# Mutating a minibinder against a bacterial four-helix bundle copper-binding protein

Target sequence: MKTMDMLNAHPKRTSLDLTVVTECVNALVECADVCTSCADACLGEEQVQTLARCIRLNLDCADICQTTARVLSRQTEPAPLLLRAQLDSCAIACRACAQECEVHSEMHQHCRICRASCLNCEKICQETLSRLSEGSRTSLL

Starting binder sequence: NEEEREIQRRLIRFIVRQIKRAAARNGLSKREAKRLYERLAKVLVEGMQAGASEEEIRALIRKVVAQ

All structures and binding changes described here are computational predictions, and none has been confirmed by measurement.

## Step 1: E38N+A52L

Binder Glu38, on helix 2, packs against target Glu46 and hydrogen-bonds to the Gln47 backbone, close to the like charges of Glu45 and Glu46. Binder Ala52, in a loop, has no lasting target contact.

The predicted verdict on E38N+A52L is improved binding, and the variant becomes the parent sequence. Asn38 still rests against Glu46 and now hydrogen-bonds to it, while Leu52 stays clear of the target. Relief of charge repulsion is the likely reason, although the two mutations are not separated.

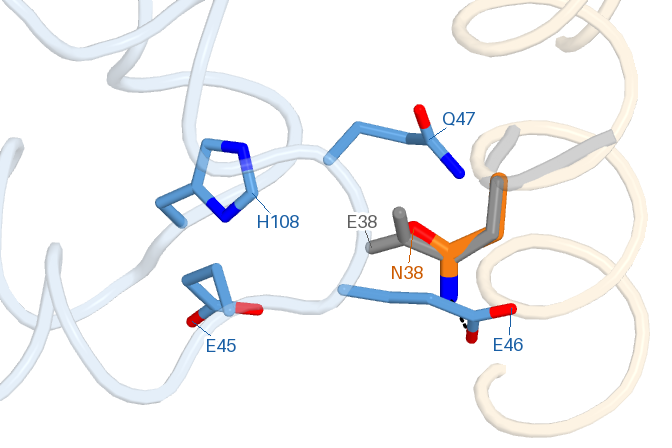
E38N is shown near target Glu45, Glu46 and Gln47, with the old side chain gray, the new one orange and target residues blue. Only one of the repeated predictions is pictured each time, with dashes for its possible hydrogen bonds; a bond that most other predictions lack is treated as absent in the text.

## Step 2: I12L+V16R+I19V

On binder helix 1, Ile12, Val16 and Ile19 lie against target Val103, Glu106 and Met107, respectively.

In predicted binding, the variant is severely impaired, and the parent sequence stands. No reliable bound arrangement emerges. Reshaping three neighboring nonpolar side chains may spoil the fit, even though arginine could in principle pair with Glu106.

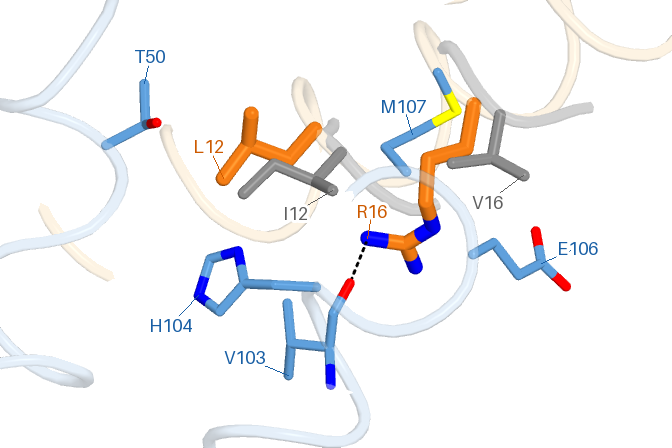
V16R and I12L are shown with target Val103, Glu106 and Met107.

## Step 3: R5E+Y37K+Q49L

Binder Arg5 lies against target Arg53, binder Tyr37 covers target Met107, and binder Gln49 hydrogen-bonds to the target's own Gln49.

Predicted recognition of the target is far poorer than in the parent sequence, which is kept. The complex cannot be modelled with confidence. Losing an aromatic contact and a hydrogen bond may outweigh any attraction between binder Glu5 and target Arg53.

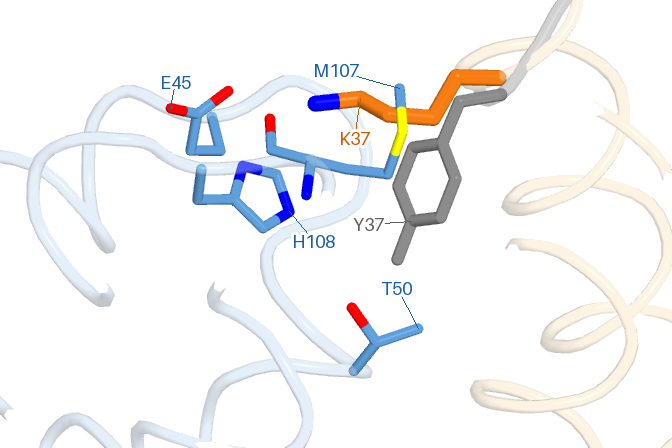
Y37K is shown near target Met107 and His108, with the variant laid onto the parent sequence's pose.

## Step 4: R9F+K42L

Binder Arg9 forms a salt bridge with target Glu100 and touches Val103, near the like charge of Arg53. Binder Lys42 only grazes target Gln47.

Relative to the parent sequence, R9F+K42L is predicted to weaken the association, and it is dropped. Phe9 sits against Glu100 and Val103, and Leu42 against Gln47. The added packing may not repay leaving the Glu100 carboxylate without its polar partner.

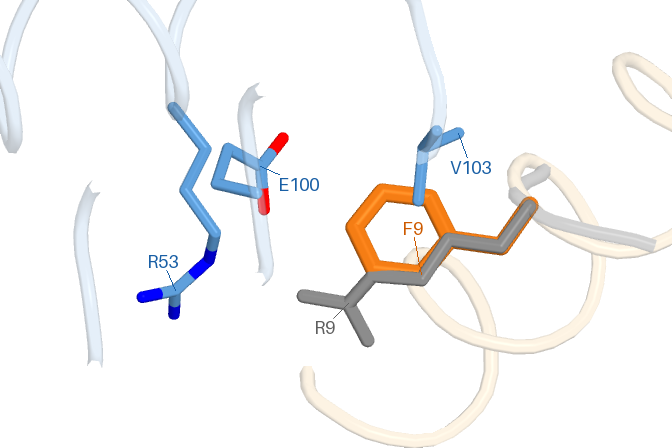
R9F is shown with target Arg53, Glu100 and Val103.

## Step 5: K34Y+Y37H

Binder Lys34 makes a salt bridge with target Glu45, and binder Tyr37 rests on target Met107.

On this prediction, K34Y+Y37H would make binding weaker, so neither mutation is kept. Tyr34 hydrogen-bonds to Glu45, and His37 still meets Met107. Both partners remain, but a neutral hydrogen bond and a smaller, more polar ring probably hold them less well.

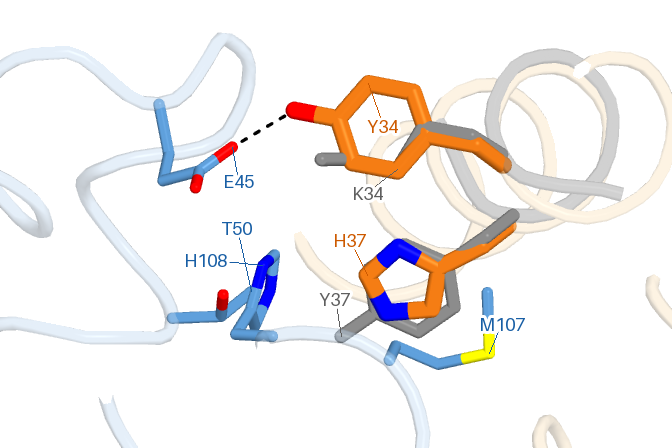
K34Y and Y37H are shown with target Glu45, Met107 and His108.

## Step 6: R9K+I12V+K20L

Binder Arg9 and Lys20 form salt bridges with target Glu100 and Glu106, respectively. Binder Arg9 and Ile12 both touch target Val103.

These mutations sharply lower the predicted affinity and are discarded. Lys9 and Val12 still reach Val103, and binder Gln8 gains a hydrogen bond to the target Thr50 backbone, but Leu20 only brushes Glu106. Both salt bridges disappear, which plausibly accounts for much of the decline.

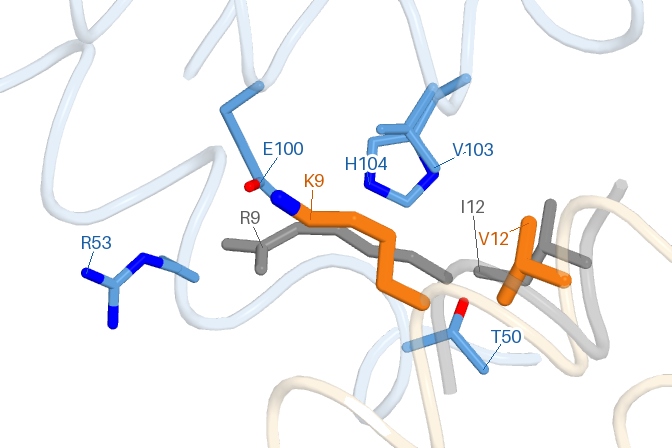
R9K and I12V are shown with target Arg53, Glu100 and Val103.

## Step 7: N38D+K42R

Binder Asn38 packs against and hydrogen-bonds to target Glu46, while binder Lys42 has marginal contact with target Gln47.

The computed verdict on N38D+K42R is worsened binding, leaving the parent sequence in place. Arg42 settles against Gln47, and Asp38 stays against Glu46 without the hydrogen bond. Aspartate lacks the amide donor and returns negative charge to an acidic loop, a likely cost.

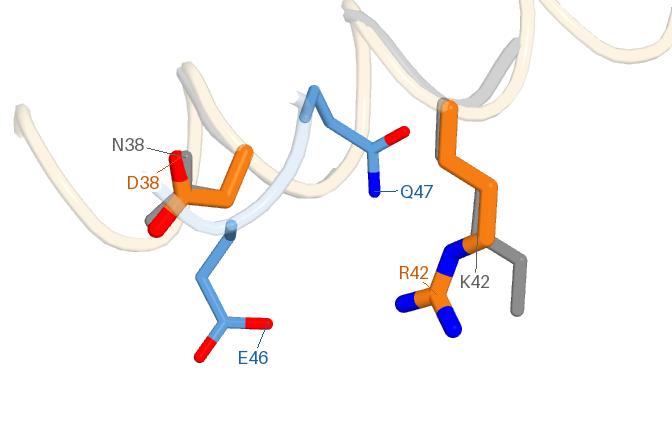
N38D and K42R are shown with target Glu46 and Gln47.

## Step 8: I12V+A41V+V45K

Binder Ile12 contacts target Val103. On helix 2, binder Ala41 and Val45 lie against target Gln47 and Gln49, respectively.

Modelled binding is greatly impaired, and the variant is set aside. It yields no dependable complex, so contacts cannot explain the result. A shorter side chain at 12, branching at 41 or a new charge at 45 could each disturb the fit.

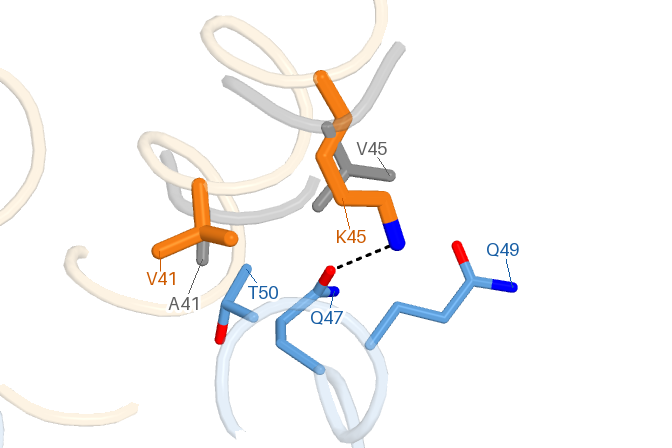
V45K and A41V are shown with target Gln47, Gln49 and Thr50.

## Step 9: R13Y+A41L

Binder Arg13 forms a salt bridge with target Glu102, and binder Ala41 presents its methyl group to target Gln47.

Predicted recognition improves over the parent sequence, and both mutations carry forward. Tyr13 hydrogen-bonds to Glu102 and also covers Val103, while Leu41 packs against Gln47. Elsewhere, binder Gln8 gains packing and a backbone hydrogen bond at target Thr50, binder Tyr37 reaches target His108, and binder Ile19 eases off target Met107. Tyrosine probably suits a site with adjacent acidic and nonpolar residues, though the larger Leu41 may contribute as well.

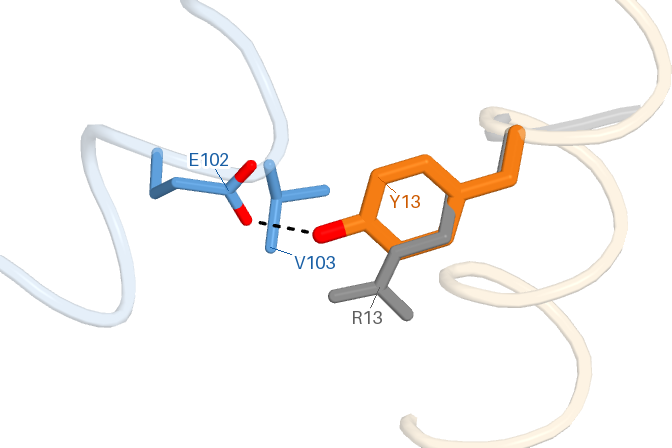
R13Y is shown with target Glu102 and Val103.

## Step 10: R9Y+N38Q

In the current parent sequence, binder Arg9 touches only target Val103. Binder Asn38 packs against and hydrogen-bonds to target Glu46.

R9Y+N38Q is predicted to leave the association about the same, so the parent sequence is retained. Tyr9 hydrogen-bonds to Glu100 and lies against both Glu100 and Val103. Gln38 stays against Glu46 but moves its hydrogen bond to the target Gln47 backbone, and binder Gln8 loses target Thr50. Gains and losses may cancel.

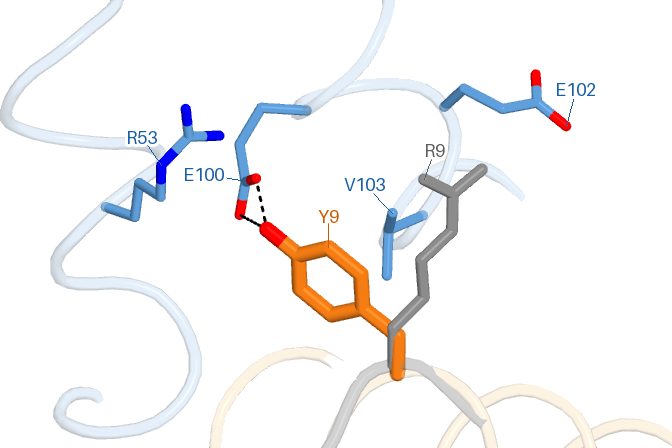
R9Y is shown with target Arg53, Glu100, Glu102 and Val103.

## Step 11: Q8L+Y37R

Binder Gln8 rests on target Thr50 and hydrogen-bonds to its backbone. Binder Tyr37 spans target Met107 and His108.

By this prediction, binding would be much weaker, and the pair is not adopted. No trustworthy binding mode is found. Leucine's side chain cannot hydrogen-bond, and flexible, charged arginine is probably a poor substitute for a ring over methionine.

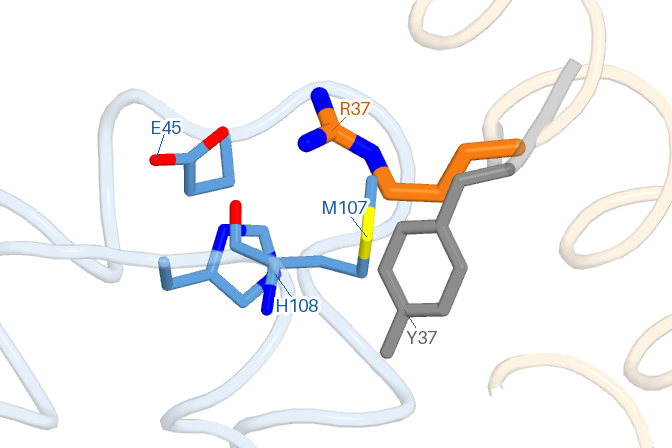
Y37R is shown near target Met107 and His108, with the variant laid onto the parent sequence's pose.

## Step 12: I12L+Y13V

Binder Ile12 and Tyr13 both contact target Val103, and Tyr13 also hydrogen-bonds to target Glu102.

The pair greatly reduces computed affinity, so the parent sequence remains. Leu12 keeps the Val103 contact, but Val13 makes no persistent contact. Valine appears too short for this site and has no hydroxyl to offer Glu102.

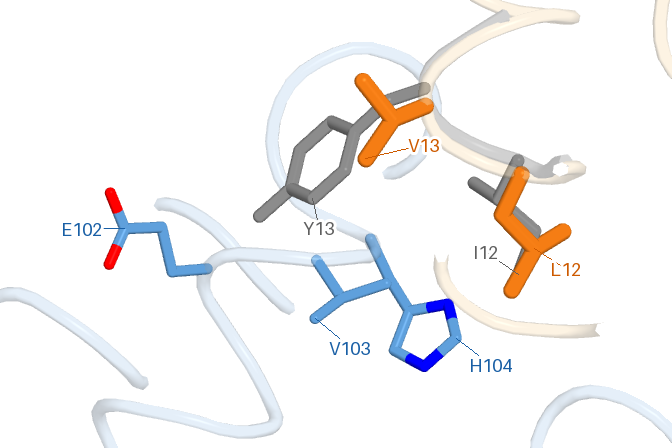
I12L and Y13V are shown with target Glu102 and Val103.

## Step 13: Y13Q+L41M

Binder Tyr13 engages target Glu102 and Val103, and binder Leu41 sits against target Gln47.

The predicted verdict is worsened binding, and neither mutation carries forward. Met41 touches Gln47 and Thr50, and binder Ile19 regains target Met107, but Gln13 holds no stable contact. Together with step 12, this suggests that a polar or nonpolar side chain at 13 helps little unless it engages the target.

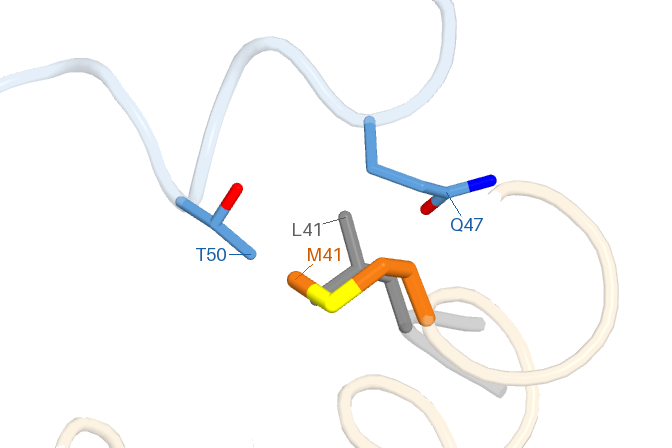
L41M is shown with target Gln47 and Thr50.

## Step 14: R9Y+R21A+L44M

Binder Arg9 lies against target Val103. Binder Arg21, on helix 1, and Leu44, on helix 2, have no consistent target contact.

Predicted binding is improved, and this variant becomes the parent sequence. Tyr9 again hydrogen-bonds to Glu100 and covers Glu100 and Val103. Ala21 remains off the interface, Met44 grazes target Thr50, and binder Gln8 loses its Thr50 contacts. The hydroxyl that Phe9 lacked may help, but R9Y also appears in the neutral step 10, so it cannot take sole credit. The contacts do not explain the difference well.

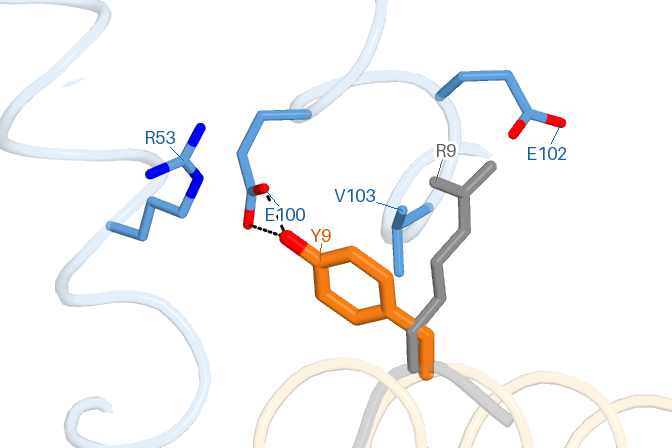
R9Y is shown among target Arg53, Glu100, Glu102 and Val103.

## Step 15: I12T+Y37K

Binder Ile12 packs against target Val103, and binder Tyr37 against target Met107 and His108.

Computed recognition is far poorer than in the parent sequence, which stands. Lys37 keeps both neighbors, but Thr12 only skims Val103 and Met107. Binder Ile15 and Leu41 now reach Met107, and binder Gln8 recovers its Thr50 backbone hydrogen bond. However, binder Tyr9 no longer packs against target Glu100, and binder Lys34 loses its salt bridge with target Glu45. More polar side chains on this nonpolar patch probably unsettle the wider interface.

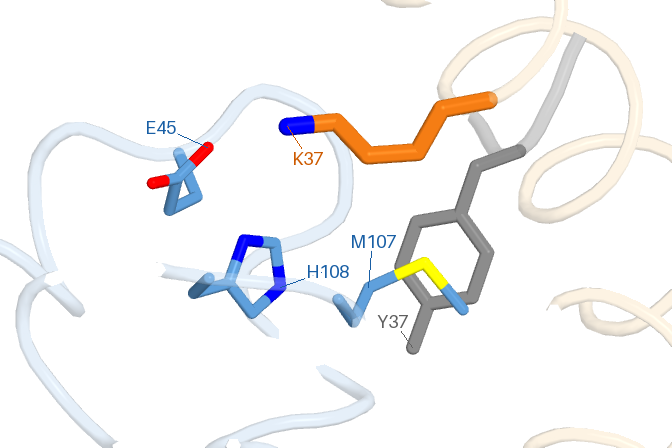
I12T is not drawn in this view of Y37K with target Glu45, Met107 and His108.

## Step 16: I19M+K34H+N38D

Binder Ile19 lightly touches target Met107, binder Lys34 forms a salt bridge with target Glu45, and binder Asn38 rests against target Glu46.

Relative to the parent sequence, the association is predicted to weaken, and the mutations are dropped. Met19 and His34 both pack against Met107, and His34 hydrogen-bonds to its backbone. Binder Lys20 gains packing on target Glu106, while binder Tyr37 loses target His108. The likely costs are the missing Glu45 salt bridge and the like charge of Asp38 beside Glu46.

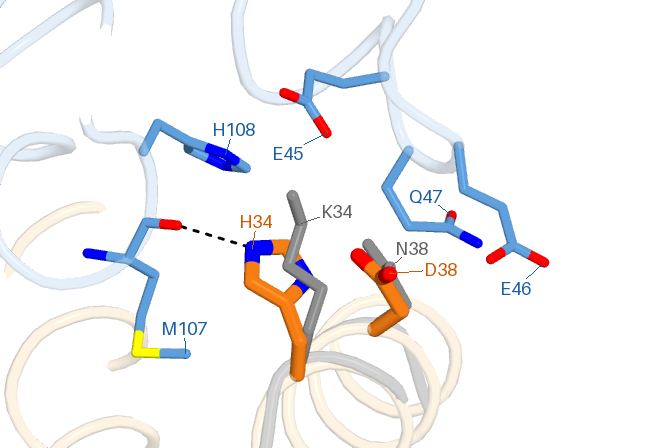
K34H and N38D are shown with target Glu45, Glu46 and Met107.

## Final design

The best design comes from step 14 and carries R9Y+R13Y+R21A+E38N+A41L+L44M+A52L. It is predicted to bind far better than the starting binder, with a confidently modelled interface.

Final binder sequence: NEEEREIQYRLIYFIVRQIKAAAARNGLSKREAKRLYNRLLKVMVEGMQAGLSEEEIRALIRKVVAQ

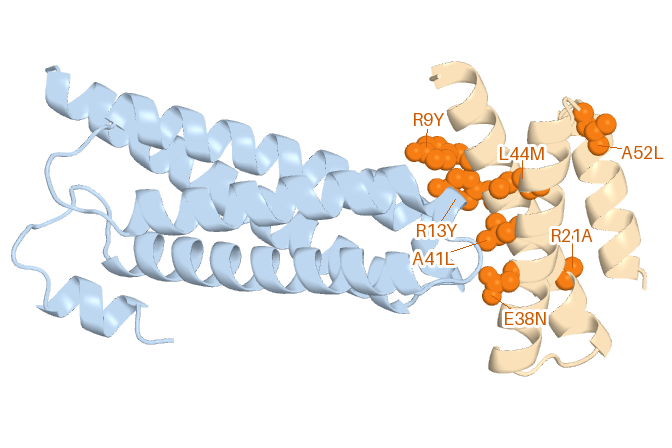
The whole final complex is shown with the target pale blue, the binder pale orange and side chains that differ from the start as orange spheres.

## What the target wants from a binder

On binder helix 1, the predictions favor tyrosines at 9 and 13, whose rings cover target Val103 while their hydroxyls reach Glu100 and Glu102. Ile12 also rests on Val103, and Val16 and Lys20 meet target Glu106 through packing and a salt bridge. Binder Arg5 remains against target Arg53 despite their like charges.

On helix 2, they favor Tyr37 over target Met107 and His108, a positive Lys34 for target Glu45, and a neutral amide at 38 beside target Glu46. Nonpolar Leu41 and Val45 lie against target Gln47 and Gln49.

The predictions disfavor an acid at binder position 38, the loss of either salt-bridging lysine, and side chains at 13 that fail to reach the target. Every variant replacing Ile12 or Tyr37 also fares worse. Because all mutations were made in combination, these preferences are inferences from recurring patterns.